Editing an antibody Fv against a bacterial transcriptional regulator

The target was the bacterial anaerobic benzoate catabolism transcriptional regulator.

Target sequence: MSIESKSILDIFARNVKKRRNELGISQEKLAELSGLHRTYIGMIERSEKNITLLNIQKISKALNVEISTLLKEE

Starting Fv, numbered sequentially along each chain: VH: QVQLVQSGAEVKKPGASVKVSCKASGYTFTEHALHWVRQAPGQGLEWMGRILPDDGDTKYAPRLQDRVTMTRDTSTSTVYMELSSLRSEDTAVYYCARPTESGDGGLAYWGQGTTVTVSS VL: DVVMTQSPLSLPVTLGQPASISCKSSQSLLLVKGIIVLNWFQQRPGQSPRRLIYEASKRDSGVPDRFSGSGSGTDFTLKISRVEAEDVGVYYCMQMLASPVTFGQGTRLEIK

A model of the two together, with the target as the first chain:
Amino acid sequence: MSIESKSILDIFARNVKKRRNELGISQEKLAELSGLHRTYIGMIERSEKNITLLNIQKISKALNVEISTLLKEE
Amino acid sequence: QVQLVQSGAEVKKPGASVKVSCKASGYTFTEHALHWVRQAPGQGLEWMGRILPDDGDTKYAPRLQDRVTMTRDTSTSTVYMELSSLRSEDTAVYYCARPTESGDGGLAYWGQGTTVTVSS
Amino acid sequence: DVVMTQSPLSLPVTLGQPASISCKSSQSLLLVKGIIVLNWFQQRPGQSPRRLIYEASKRDSGVPDRFSGSGSGTDFTLKISRVEAEDVGVYYCMQMLASPVTFGQGTRLEIK
């Protein structure tokens, strides 16, 4: 990924981490709430996984935010 | 043991600024958000905002966003809250607070509070 | 903003008698998997707040079992089965599900 552009994976990772911390929940708790494995959550937050659209939806519901919020560059 | 130790009491005049510190210990400083909550005399609790110490990302209560700034120093594991253009209604005890390690939400660890008095 | 409304705001209680505090939220605090994101705090005179209850009904570590929480998406109750002198203070409900974080107005518990 170039320094001049952020990947959608980096944007998603940052927004997931920010929202998770706003709620005060751990990666383990997010995994439990989303029905995903903790290792997968860790990989997502490190931008190491090309996440599926359905898994984005699971995470957005677990974090109680719109999918669009997690994909928006700030 | 998680501890949040805050700076001492401050007396300020209207129009000045105040900067309160919160030194964290007993955990990895960058792993948890730190929140600021204030309480005017005889009143309830008001959330001011939070900072993520890892990258310094902040979110402020809309009522205060024009006057509040939160920063951190990772080398000293310390968060700062600065409130500018002080008014008499800013007289309060200011607390820093942190969620649990278990990640169950909420604010389980609280500093001892810092009294800020704004008087002419 | 999610408005958190407590009642009563002042609660005089006789030692050894039960106490009940209500908190209502303007929006549901229900998350996936039936989790309710609602906290209760106790603030004794001159002290910082102390968390009593998380997820509406779970006691925090070290909290006496005379404290219990219950409720559904918008209506919550904190109960003290037998009030003791050390229970004097102000009790707050809080939500962190929506930004900004908001608290109830507080309920001041006193011994009559």

All structures and changes in binding here were computed, and none was measured.

1. The heavy-chain K59R mutant was predicted to bind about as strongly as the starting design. Lysine had formed a salt bridge with Glu22 in a target helix. Arginine kept the bridge and added packing, while heavy-chain Arg50 lost its own packing against that glutamate, so the effects may have cancelled. The starting design remained the incumbent.

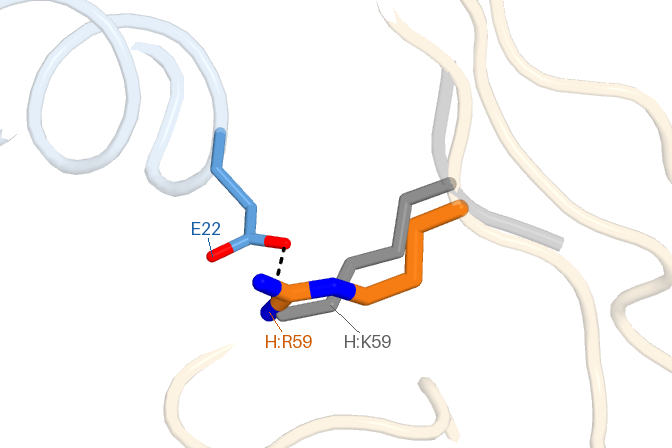
Heavy-chain K59R beside target Glu22, with the old side chain gray, the new one orange and the target blue. Dashes in these pictures mark polar contacts in a single prediction; the discussion ignores those that don't recur across predictions.

2. With light-chain V32P, the complex was expected to form more readily, and this mutant became the incumbent. Like valine, proline rested against target Leu33, Lys61 and Ala62. The gains lay elsewhere: light-chain Leu31 reached target Leu33, and the backbones of heavy-chain Ser102 and Gly103 hydrogen-bonded to target Ser26. Proline restricts backbone motion and may have subtly reseated CDR-L1.

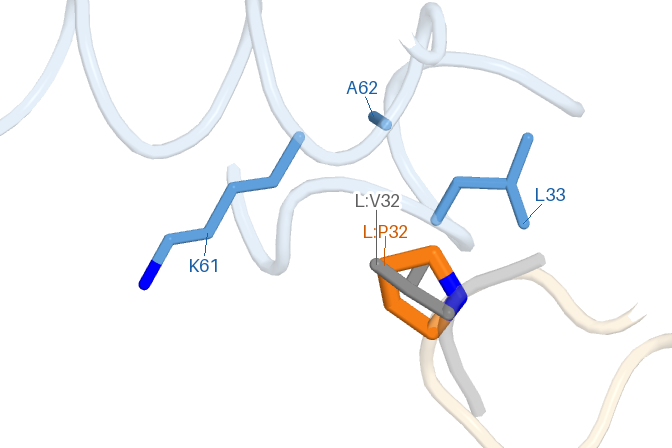
Light-chain V32P with target Leu33, Lys61 and Ala62.

3. Heavy-chain L52W brought a large decline in predicted affinity from the incumbent. Leucine in CDR-H2 had lain against target Lys18. Tryptophan kept that contact and extended to target Asn21, but light-chain Leu31 lost its packing with target Asn64. The bulky ring may have shifted the Fv at the expense of the overall fit. Leucine stayed.

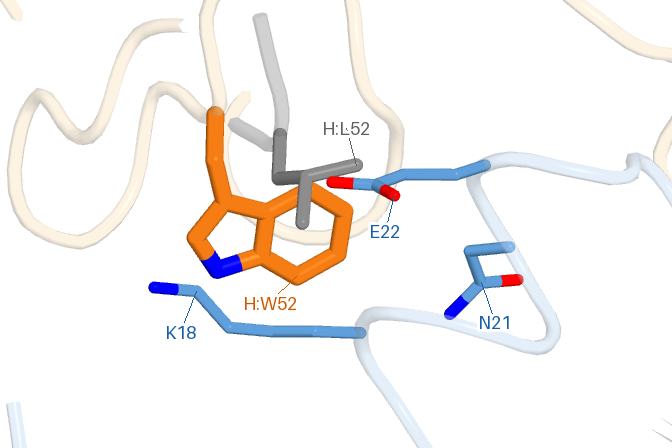
Heavy-chain L52W with target Lys18, Asn21 and Glu22.

4. Heavy-chain R50N was computed to be affinity-lowering and was dropped. Arginine had formed a salt bridge with target Glu22, which the shorter, neutral asparagine only grazed, and that lost contact plausibly explained the decline. Heavy-chain Asp55 also lost its bridge to target Lys18. Light-chain Lys58 no longer sat near the like charge of target Lys29, but any relief was insufficient.

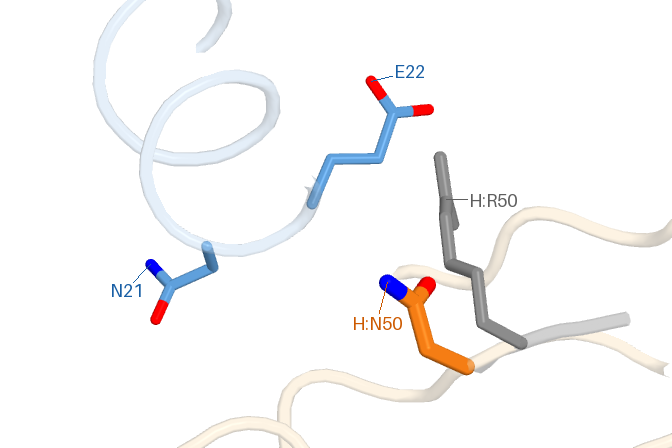
Heavy-chain R50N with target Asn21 and Glu22.

5. There was reason to expect that light-chain L97E made binding much weaker. This CDR-L3 position kept its backbone hydrogen bond to target Arg19 but stopped packing against target Asn64. Light-chain Leu31 and Pro32 lost target Leu33 and Lys61, respectively, and the heavy-chain Asp55 bridge broke, although light-chain Val37 gained target Leu23. A carboxylate probably suited this partly nonpolar patch poorly. The incumbent stood.

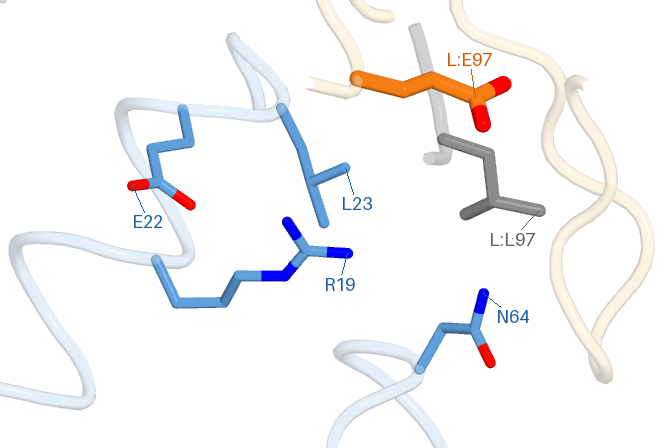
Light-chain L97E with target Arg19, Glu22, Leu23 and Asn64.

6. The mutant combining heavy-chain R50A, P99R and G105N was predicted to bind far less strongly and was discarded. Heavy-chain Ala50 gave up the bridge to target Glu22. In CDR-H3, Arg99 spread from target Gly24 onto Ile25 and Ser26 but approached the positive target Arg20, while heavy-chain Asn105 traded a backbone bond with target Gly24 for a hydrogen bond to the Leu23 backbone. Lost attraction and added repulsion may both have contributed.

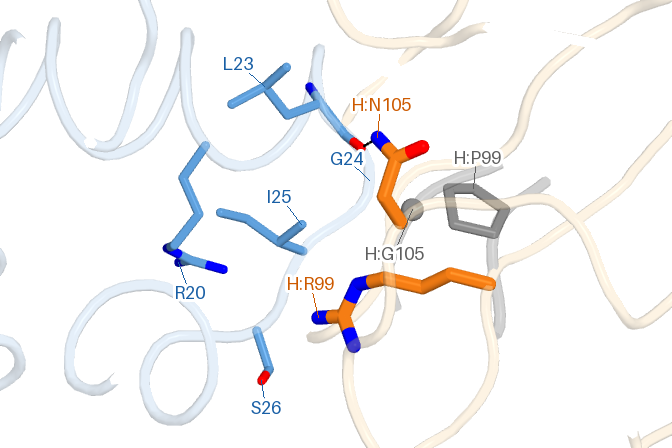
Heavy-chain P99R and G105N with target Arg20, Leu23, Gly24, Ile25 and Ser26.

7. With heavy-chain E31L and G103V plus light-chain L97A, the complex was expected to form far less readily. In the incumbent, heavy-chain Glu31 had brushed target Asn21, heavy-chain Gly103 had paired backbones with target Ser26, and light-chain Leu97 had engaged target Arg19 and Asn64. The mutant could not be placed reliably, so its contacts offered no explanation. No edit was kept.

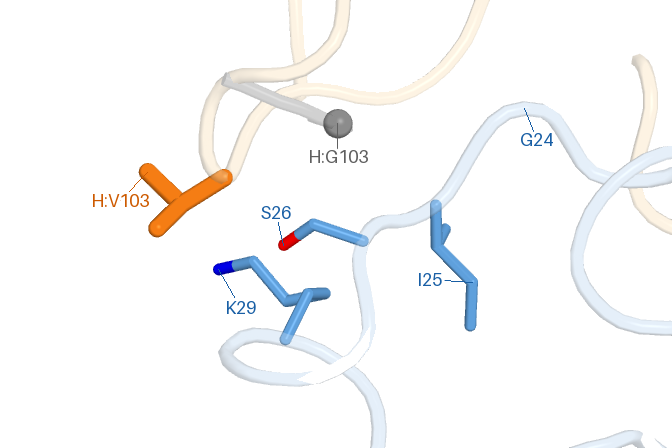
Heavy-chain G103V laid onto the earlier design's pose, with target Gly24, Ile25, Ser26 and Lys29.

8. Heavy-chain D55T showed no real departure from the incumbent in predicted affinity and was not adopted. Aspartate had formed a salt bridge with target Lys18, whereas threonine made no lasting contact. That bridge therefore seemed dispensable, and its loss was unlikely to account for the earlier declines.

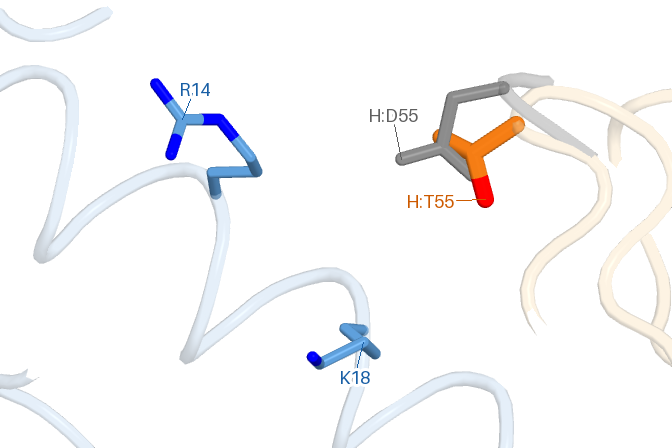
Heavy-chain D55T with target Arg14 and Lys18.

9. Heavy-chain P99L with the light-chain reversion P32V was computed to be affinity-preserving, and the incumbent stayed. Light-chain Val32 covered the same target residues as proline. Heavy-chain Leu99 left target Gly24 and only skimmed Leu23, while heavy-chain Thr100 took over the packing. CDR-H3 lost its backbone hydrogen bonds to target Gly24 and Ser26. New packing, including heavy-chain Leu52 against target Glu22, may have compensated.

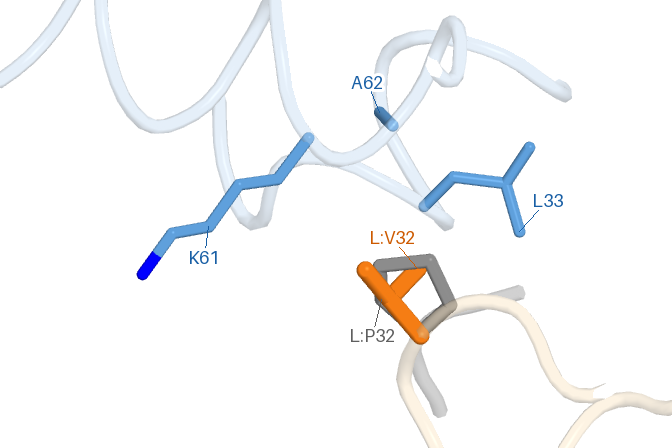
Light-chain P32V with target Leu33, Lys61 and Ala62.

10. Heavy-chain R50K, D54F and P99S together were expected to make binding much weaker and were dropped. Lysine touched target Glu22 without arginine's salt bridge, and phenylalanine scarcely reached target Lys17, which aspartate had bridged. Serine still lay against target Gly24, as proline had. The lost charge pairing was a likely cause, although the edits were not separated.

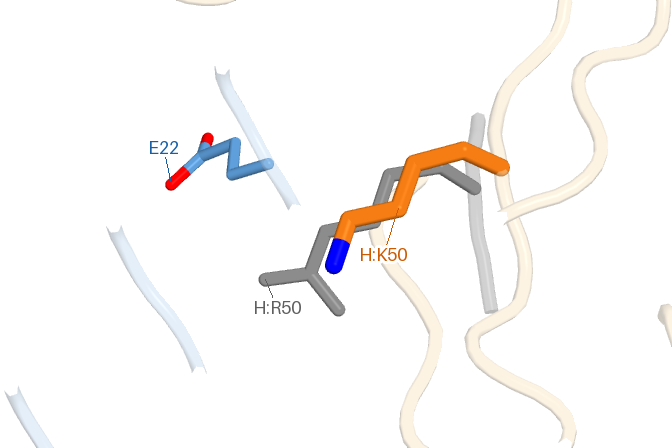
Heavy-chain R50K with target Glu22.

11. The mutant carrying light-chain V37I and A98Y was predicted to bind more strongly and became the incumbent. Neither original residue had touched the target consistently. Isoleucine now just reached target Ile25, and tyrosine packed against Asn64 in a target loop. The larger side chains may have filled unused space, outweighing a new like-charge approach between heavy-chain Lys59 and target Arg19. Neither edit could be credited alone.

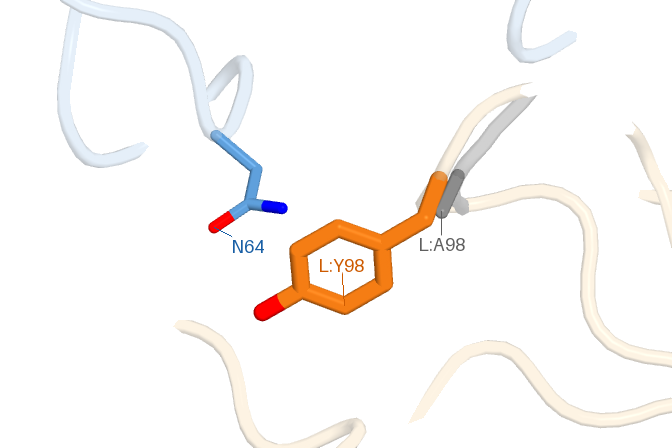
Light-chain A98Y with target Asn64.

12. With heavy-chain T100A and A108Y plus light-chain M96I, the complex was expected to form more readily, and all were carried forward. Neither heavy-chain position made steady target contact before or after, and isoleucine packed against target Leu23 as methionine had. Heavy-chain Lys59 gained packing with target Glu22, while heavy-chain Ser102 lost its bond to target Ser26 and light-chain Leu97 left target Asn64. These contacts did not clearly explain the gain.

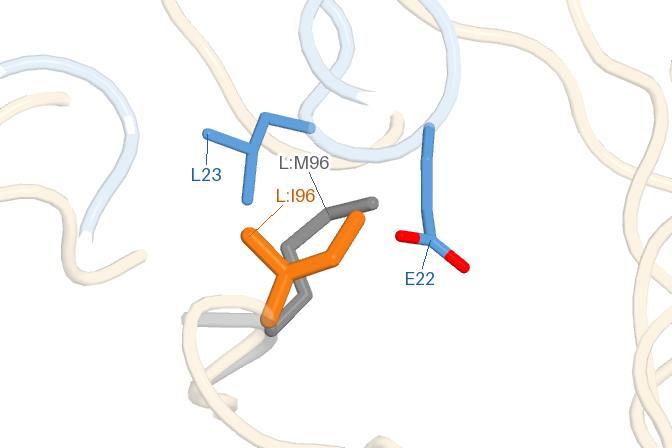
Light-chain M96I with target Glu22 and Leu23.

13. Heavy-chain P99F with light-chain K33G and S99T gave a steep decline from the incumbent in predicted affinity. Phenylalanine widened proline's contact with target Gly24 to include Glu22 and Leu23. Glycine removed lysine's packing against target Leu33, and light-chain position 99 still had no steady contact. Heavy-chain Asp54 lost its bridge to target Lys17, and heavy-chain Gly106 its backbone bond to target Leu23, perhaps because the Fv had shifted. The mutant was discarded.

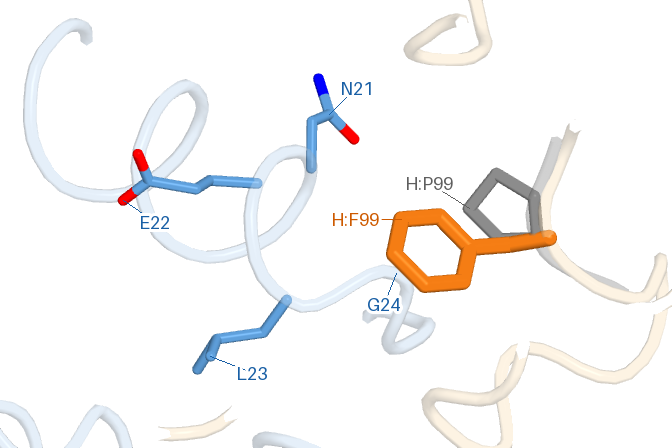
Heavy-chain P99F with target Asn21, Glu22, Leu23 and Gly24.

14. Heavy-chain R50H was modelled as affinity-preserving and was not kept. Histidine replaced the salt bridge to target Glu22 with packing, while heavy-chain Lys59 lost its packing there. Set beside the asparagine mutant, this suggested that substantial contact with the glutamate mattered more at this position than a formal charge pair.

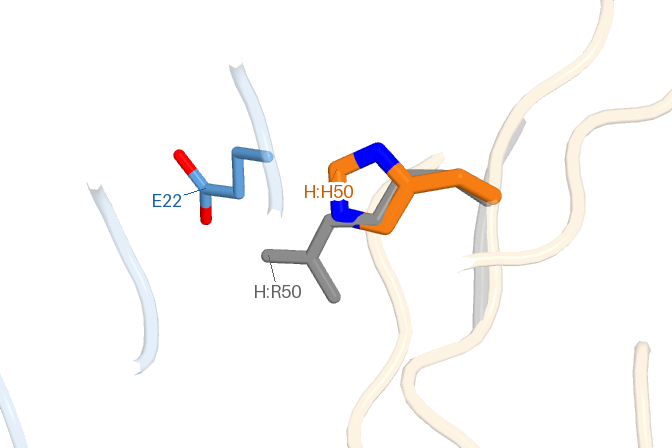
Heavy-chain R50H with target Glu22.

15. There was reason to expect that heavy-chain D57Q and G105V with light-chain P32Q made binding much weaker. Heavy-chain Asp57 had bridged and packed against target Lys18, heavy-chain Gly105 had paired backbones with target Gly24, and light-chain Pro32 had rested on target Lys61 and Ala62. No trustworthy model of the mutant complex emerged, leaving the cause unresolved. The incumbent stood.

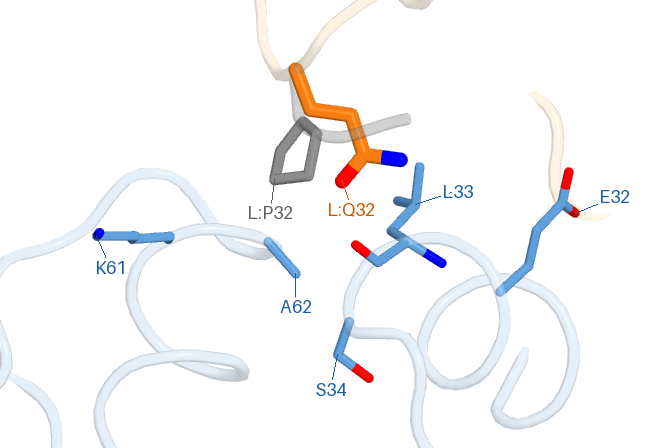
Light-chain P32Q with target Glu32, Leu33, Ser34, Lys61 and Ala62.

16. The mutant with heavy-chain E31K and D57N plus light-chain I35V was predicted to bind about as strongly as the incumbent, which stayed. Heavy-chain position 31 only brushed target Asn21 with either charge. Heavy-chain Asn57 kept the packing against target Lys18 but lost the bridge, and the smaller light-chain Val35 kept target Leu33 but lost Glu32. In this combination, those losses appeared tolerable.

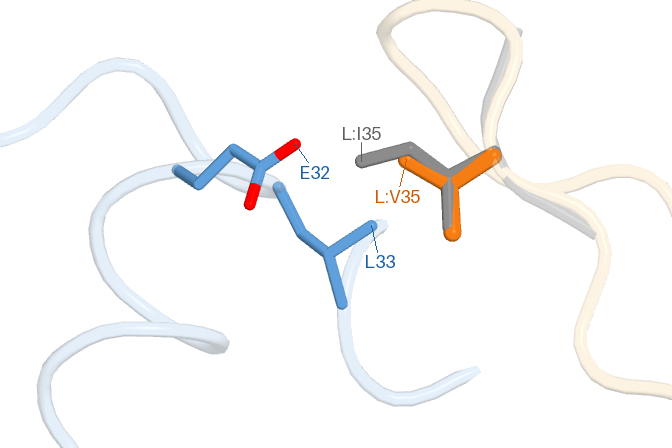
Light-chain I35V with target Glu32 and Leu33.

17. With heavy-chain A33K and G106E plus light-chain I37L, the complex was expected to form far less readily. Lysine hydrogen-bonded to the backbones of target Asn21 and Glu22, where alanine had hardly reached, and leucine exchanged a glancing contact with target Ile25 for packing against Leu23. Glutamate replaced glycine's backbone bond to target Leu23 with packing against Gly24. Heavy-chain Leu52, Asp54 and Pro99 lost their contacts with target Lys18, Lys17 and Gly24, respectively, suggesting that added bulk had displaced the heavy-chain loops. The edits were dropped.

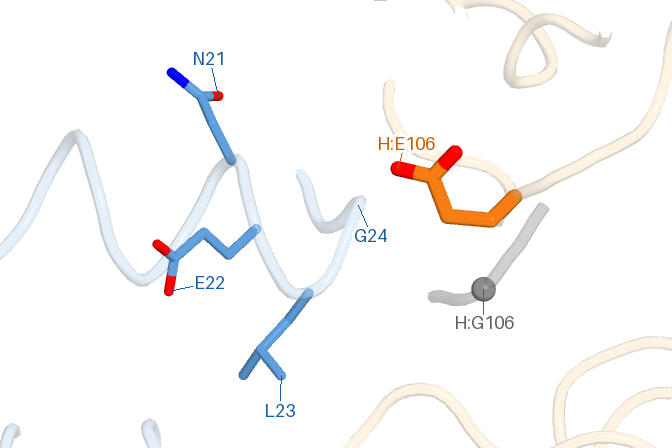
Heavy-chain G106E with target Asn21, Glu22, Leu23 and Gly24.

The best design was mutant 12, carrying heavy-chain T100A and A108Y and light-chain V32P, V37I, M96I and A98Y. Its interface was modelled with confidence, and its predicted binding was far better than that of the start.

Final Fv: VH: QVQLVQSGAEVKKPGASVKVSCKASGYTFTEHALHWVRQAPGQGLEWMGRILPDDGDTKYAPRLQDRVTMTRDTSTSTVYMELSSLRSEDTAVYYCARPAESGDGGLYYWGQGTTVTVSS VL: DVVMTQSPLSLPVTLGQPASISCKSSQSLLLPKGIIILNWFQQRPGQSPRRLIYEASKRDSGVPDRFSGSGSGTDFTLKISRVEAEDVGVYYCMQILYSPVTFGQGTRLEIK

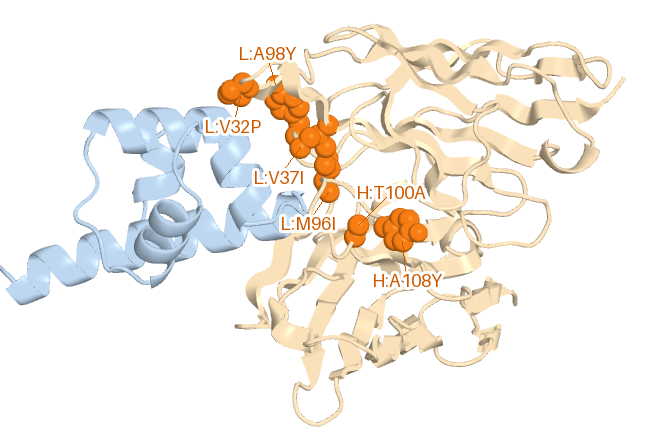
The final complex, with the target pale blue, the binder pale orange and side chains that differ from the start as orange spheres.

Against the target helix bearing Lys17, Lys18 and Glu22, the predictions favored complementary charges and moderate bulk. Heavy-chain Asp54 paired with target Lys17, and heavy-chain Leu52 lay against target Lys18. Target Glu22 accepted arginine or histidine at heavy-chain position 50 and lysine or arginine at 59. The bridges from heavy-chain Asp55 and Asp57 each seemed expendable.

Along target Leu23 to Ser26, the favored design used heavy-chain Pro99 for packing and Gly103, Gly105 and Gly106 for backbone hydrogen bonds. Its light chain supplied mostly nonpolar packing: Leu31, Pro32, Lys33 and Ile35 covered the patch around target Leu33, Lys61, Ala62 and Asn64, and light-chain Ile96 met target Leu23. Light-chain Ile37 and Tyr98 were favored as a pair, and light-chain Glu55 kept its bridge to target Lys29.

The clearest things to avoid were tryptophan at heavy-chain 52, asparagine at heavy-chain 50 and glutamate at light-chain 97. The predictions also strongly disfavored every mutant that replaced one of those CDR-H3 glycines or lost the heavy-chain Asp54 bridge, although each carried several edits.